The target is a bacterial peptidase.

Target sequence: MIVKIKHAGLRRFWETEQTKGLNPVWIEKFRRILFALDLAANPTDMDFPGFRLHALKRELAGFYAVDVSGNWRIIFRFEEGNTTDIDLIDYH

Starting nanobody, numbered sequentially along the chain: QVQLVESGGGLVQAGGSLRLSCAASGFTSSFRNGAWYRQAPGKEREWVAAIDRSGSLIKYADSVKGRFTISRDNAKNTVYLQMNSLKPEDTAVYYCYVRDRGYYWGQGTQVTVSA

Folding the sequences together gives this model.
Amino acid sequence: MIVKIKHAGLRRFWETEQTKGLNPVWIEKFRRILFALDLAANPTDMDFPGFRLHALKRELAGFYAVDVSGNWRIIFRFEEGNTTDIDLIDYH
Amino acid sequence: QVQLVESGGGLVQAGGSLRLSCAASGFTSSFRNGAWYRQAPGKEREWVAAIDRSGSLIKYADSVKGRFTISRDNAKNTVYLQMNSLKPEDTAVYYCYVRDRGYYWGQGTQVTVSA
């Protein structure tokens, strides 16, 4: 299950389906990623075509990323079989 | 107040079929996501199948792909699990999960598959 979303716009979208503060072109991608994150218990549960799942390193060690568009990623980590610290970042 | 009423569990022989239903009440519109989880004795609860509001996103656990079908009827705010080709290892308590503004769980329905 999703336990914590750090990004305010994604959190609002997950909780209320309101899209304020989100790029409208990416809403369907966010819906798919969040749907998968709510089900996922381990990283392999996030390995879908088009997500390009990968582990992050260095200061974000322990996080995983999936592609949104361009440099934009949704990042997250696993805690007790749940997904947490979900964020939307511009990853150069 | 949200209530989830699960039905359709029982005892069935291997190779048989069951259809589980989870009727959700207390929502002003159709709930967003529905899912089925199961928990066998001595094991962790695991997800089985999930479906979004429109039915355009559906996902199955590998262990049930091709045998189970999740569906929903938004007019009745109900999610279904059609379970075919049942095996003894499908024996578990099956829980309905509904995601909308909040998270909601059913009390579970027992499915027992005899050899």

All structures and binding effects here are computed predictions that experiments would have to confirm.

## Round 1

R32H+A50N ranks far lower than the starting design, the first parent. The binder's R32, in CDR1, hydrogen-bonds to the target's W14 backbone and lies against its E17, while A50, in CDR2, meets target F35 and L39. The variant has no reliable binding pose. Shortening the arginine or putting an amide against hydrophobic residues could each be responsible.

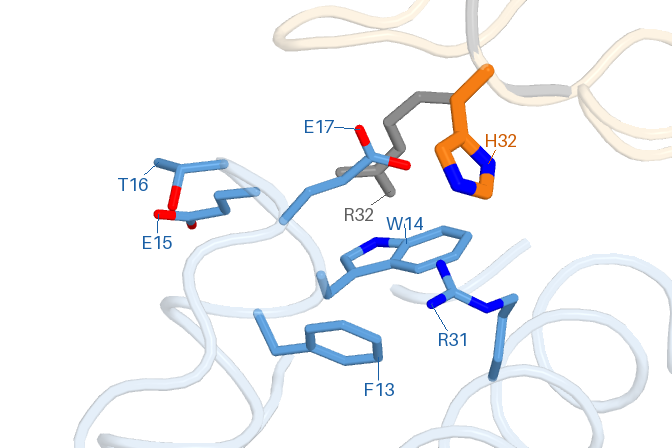
R32H, overlaid on the parent's pose near target W14 and E17, with the old side chain gray, the new one orange and target residues blue. Throughout, dashed lines are the polar contacts of just the one model drawn; some don't hold up in repeat predictions, and the text doesn't count them.

## Round 2

With A50M alone, predicted affinity decreases sharply. Methionine is hydrophobic, like target F35 and L39, yet the complex can no longer be modelled with confidence. The space alanine occupies probably cannot take a longer side chain.

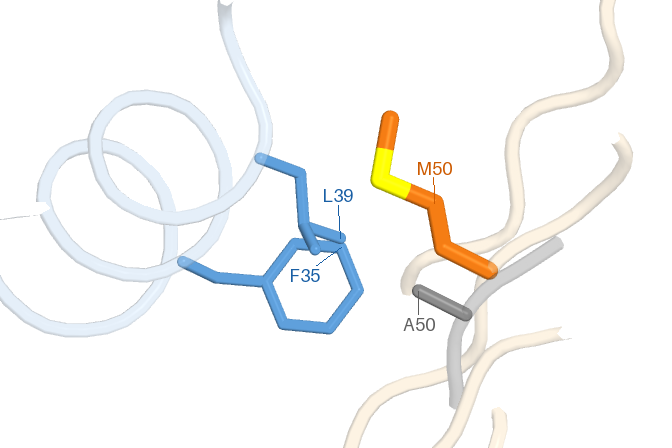
A50M beside target F35 and L39.

## Round 3

N33A+L57I ranks far below the parent. N33 in CDR1 and L57 in CDR2 both rest against target F35, and L57 also reaches target R31 and R32. Trimming one and reshaping the other may loosen the fit around F35, but the pose is too uncertain to tell which matters.

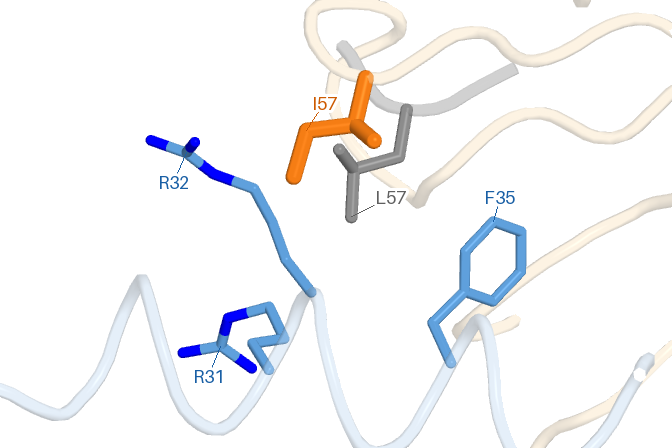
L57I beside target R31, R32 and F35.

## Round 4

Y97E decreases predicted affinity. The CDR3 tyrosine lies against target M1 and hydrogen-bonds to D38; glutamate keeps neither contact. The binder's R99 leaves target W14 for a salt bridge with D38, and its W105 loses M1. Replacing a ring with a negative charge near an aspartate is the likely problem.

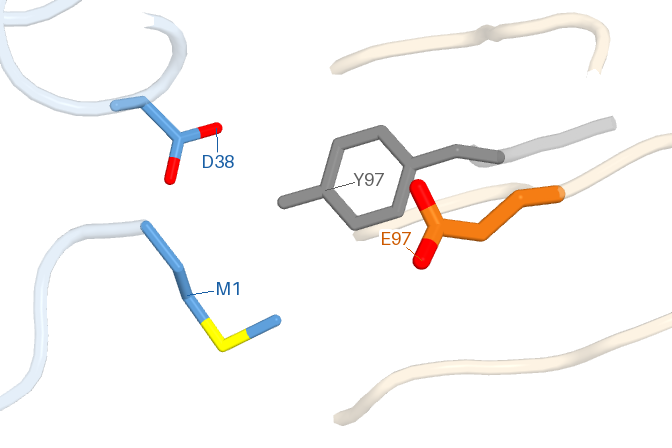
Y97E with target M1 and D38.

## Round 5

R32Y+R53H ranks lower. Tyrosine loses the arginine's contacts with target W14 and E17, and histidine at CDR2 position 53 trades a salt bridge with E17 for contact with target R31. This acidic spot appears to prefer long, positive side chains.

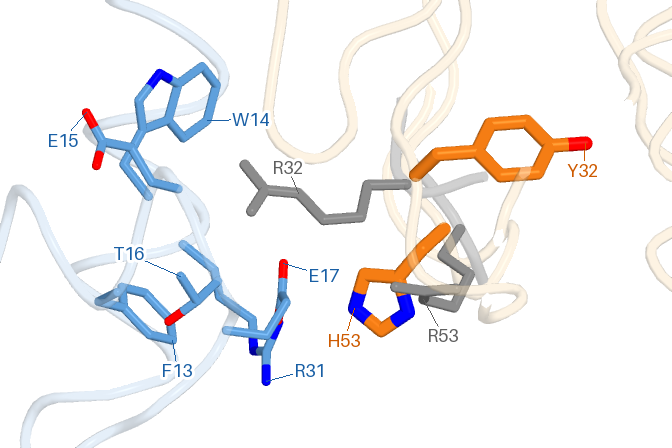
R32Y+R53H near target W14, E17 and R31.

## Round 6

Predicted affinity also decreases with R53F alone. The salt bridge to target E17 disappears and phenylalanine finds no lasting partner, suggesting that the arginine's charge contributes in its own right.

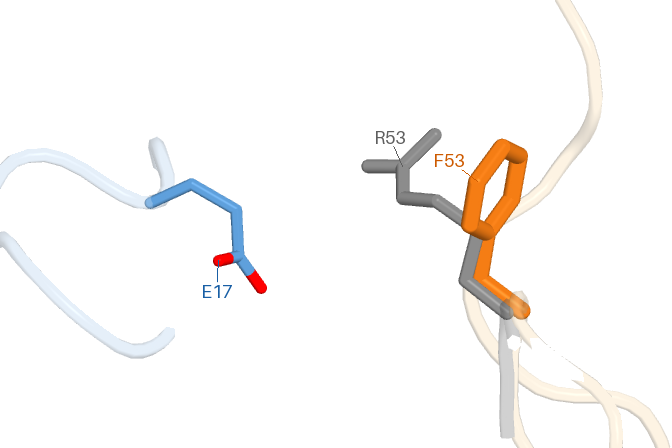
R53F near target E17.

## Round 7

Y97H+R99K ranks higher and becomes the parent. In CDR3, lysine keeps the arginine's contact with target W14 and adds a hydrogen bond to its backbone. Histidine stays against target M1 but gives up D38, which the binder's Y103 now touches and hydrogen-bonds to. Lysine may fit better at the backbone, though the edits are not tested separately.

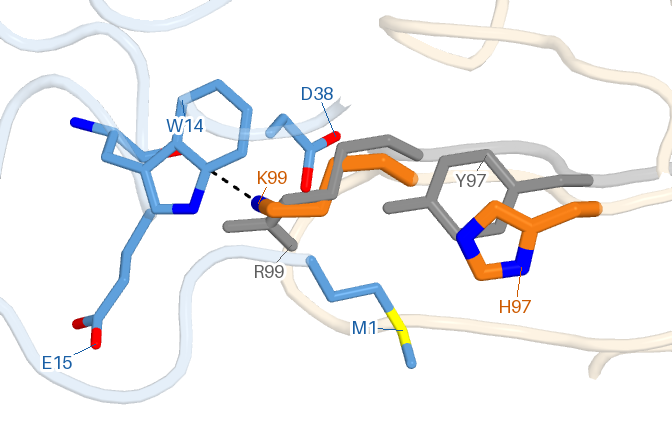
Y97H+R99K with target M1, W14, E15 and D38.

## Round 8

I51E+D52Q+Y103H brings a large decrease in predicted affinity, and the pose becomes unreliable. In the parent, CDR2's I51 only grazes target F35, D52 sits against it, and CDR3's Y103 links target M1, the I2 backbone and D38. Histidine may be too short for that span, or the CDR2 edits may disturb the loop beside F35.

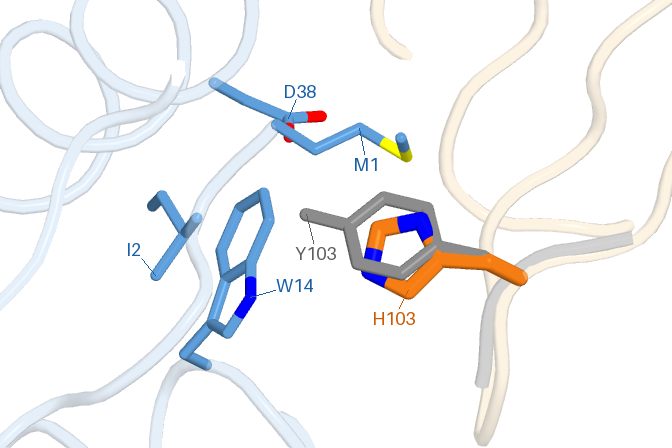
Y103H, overlaid on the parent's pose, with target M1, I2, W14 and D38.

## Round 9

A50Y+K59W ranks far lower. Tyrosine retains target F35 and L39 and adds a hydrogen bond to D38. Tryptophan at CDR2 position 59 keeps target F48, loses L39 and reaches target R32, A36 and F51. Meanwhile, the binder's R32 shifts toward target E15 and loses its salt bridge with E17. Despite the new contacts, the added bulk may push the binder out of register.

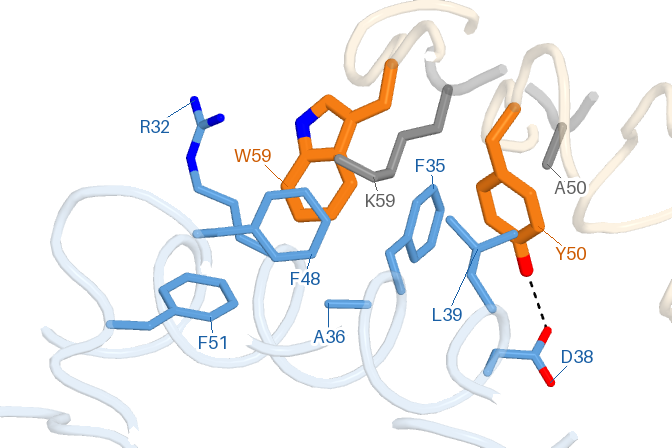
A50Y+K59W among target R32, F35, D38, L39 and F48.

## Round 10

Predicted affinity decreases steeply with D52T+D100E+Y103K. The edits alter a contact with target F35, lengthen a CDR3 acid at the fringe of target W14 and E15, and remove the ring serving M1, I2 and D38. No dependable pose remains. As in round 8, positions 52 and 103 change together, so their effects cannot be separated.

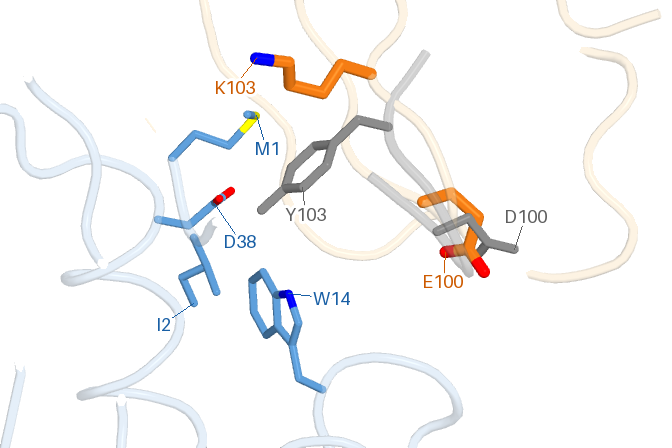
D100E+Y103K with target M1, I2, W14 and D38.

## Round 11

A50E+D52E+K59E falls far below the parent in rank, with no trustworthy pose. The original residues face target F35, L39 and F48. Clustering glutamates on this hydrophobic surface, close to target D38, probably buries charge and adds repulsion.

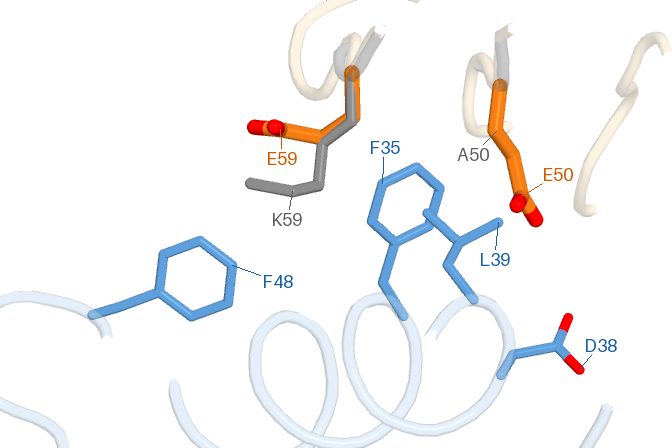
A50E+K59E, overlaid on the parent's pose, with target F35, D38, L39 and F48.

## Round 12

L57I+K59A leaves the rank about unchanged, and the parent stays. Isoleucine keeps leucine's contacts with target R32 and F35 and adds R31. Alanine loses F48 and only brushes F35 and L39, so the lysine seems dispensable here. Tolerance of L57I casts suspicion on N33A in round 3, although the backgrounds differ.

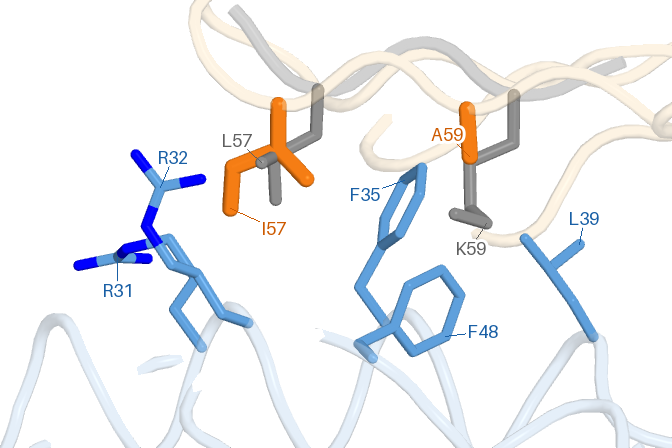
L57I+K59A with target R31, R32, F35, L39 and F48.

## Round 13

I58P ranks far lower. This CDR2 isoleucine has only marginal contact with target F35, and proline has no stable contact, too small a change to explain the result. Proline may distort the backbone that positions L57 and K59.

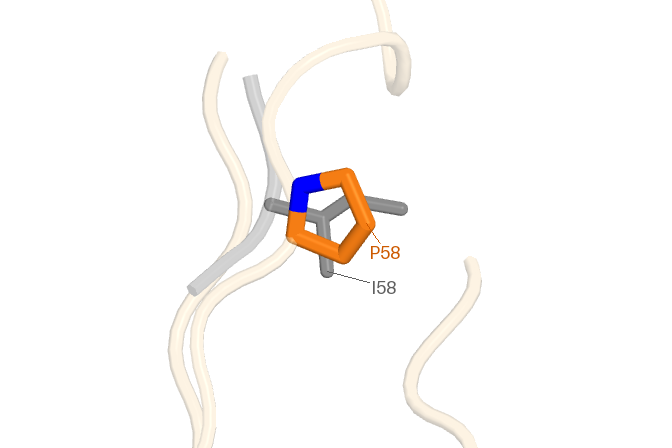
I58P, with no target residue close enough to draw.

## Round 14

With S29G+H97Y+R101H, predicted affinity increases, and all three edits carry forward. The restored Y97 keeps target M1 and regains its hydrogen bond to D38, while the binder's Y103 switches from D38 to a hydrogen bond with target W14. CDR3's H101 bonds to the backbone of target E15, which arginine merely skirted. Position 29 in CDR1 has no persistent contact either way. The reorganized CDR3 bonds plausibly help, but no edit is isolated.

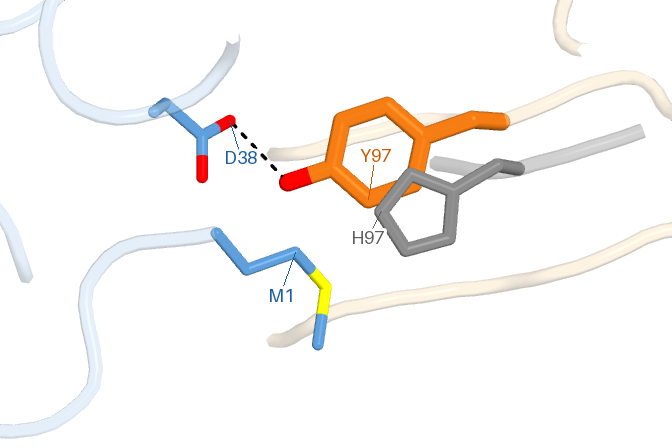
H97Y with target M1 and D38.

## Round 15

S30P ranks higher and is the next parent. Neither serine nor proline at this CDR1 position holds a target contact, but the binder's framework W47 now touches and hydrogen-bonds to target D45. The effect appears indirect, perhaps through a stiffer loop that seats the binder differently.

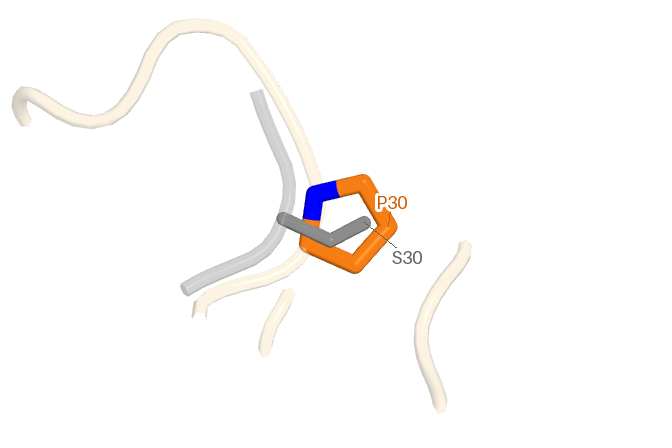
S30P, with no target residue close enough to draw.

## Round 16

R53P+D100N sharply decreases predicted affinity. Asparagine removes a negative charge near target E17 and just reaches E15, but proline gives up the E17 salt bridge. The binder's R32 also loses its bond to the target's W14 backbone, and W47 loses target D45. Losing R53, costly in round 6, and constraining CDR2 probably outweigh any relief of repulsion.

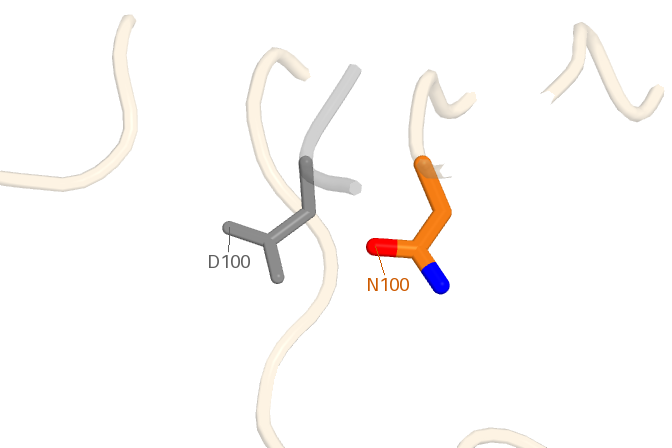
D100N, with no target residue close enough to draw.

## Round 17

K99V ranks far below the parent. Valine still touches target W14 but cannot offer lysine's side-chain hydrogen bond to its backbone, and the binder's W47 again loses target D45. Hydrophobic contact alone appears insufficient; length and positive charge likely matter here.

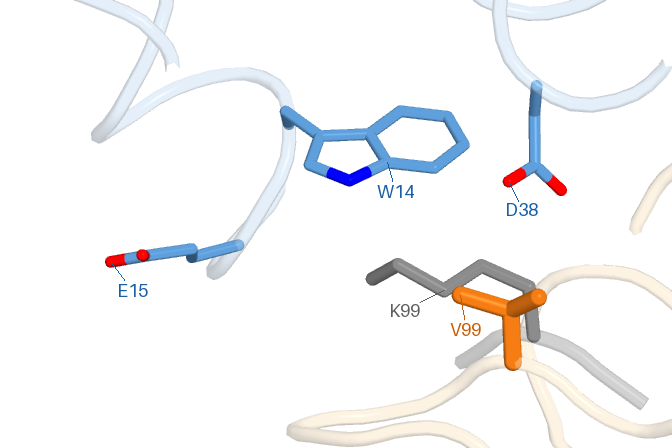
K99V with target W14, E15 and D38.

## The resulting design

The best design comes from round 15 and carries S29G+S30P+R99K+R101H, with position 97 back to tyrosine. It ranks far higher than the start, and its interface is predicted with confidence.

Final sequence: QVQLVESGGGLVQAGGSLRLSCAASGFTGPFRNGAWYRQAPGKEREWVAAIDRSGSLIKYADSVKGRFTISRDNAKNTVYLQMNSLKPEDTAVYYCYVKDHGYYWGQGTQVTVSA

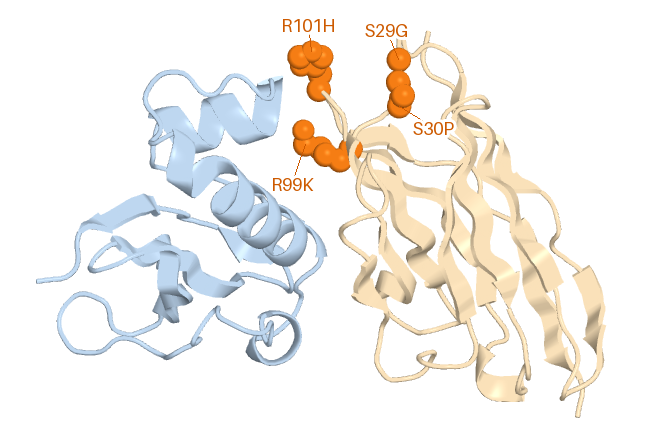
The final complex, with the target pale blue, the binder pale orange and side chains that differ from the start as orange spheres.

## What the target wants

Around the target's helical F35 and L39, the predictions favor a close fit from binder N33, A50, D52 and L57. Position 50 should stay small, since every variant enlarging it ranks far lower. Isoleucine at 57 and alanine at 59 are tolerated together.

Along target F13 to E17, the predictions favor positive side chains and backbone hydrogen bonds: binder R32 to F13 and W14, K99 to W14, and R53 in a salt bridge with E17. Binder H101 adds a bond to the E15 backbone, though its individual value is untested.

At target M1, I2 and D38, the favored designs present rings: tyrosine or histidine at binder position 97, tyrosine at 103, and W105 against M1. Away from the contacts, proline at 30 is favored and accompanies the link between binder W47 and target D45.

The predictions argue against bulk or clustered acids facing F35 and L39, glutamate at 97, proline at 58, and replacing R53 or K99 with hydrophobic residues.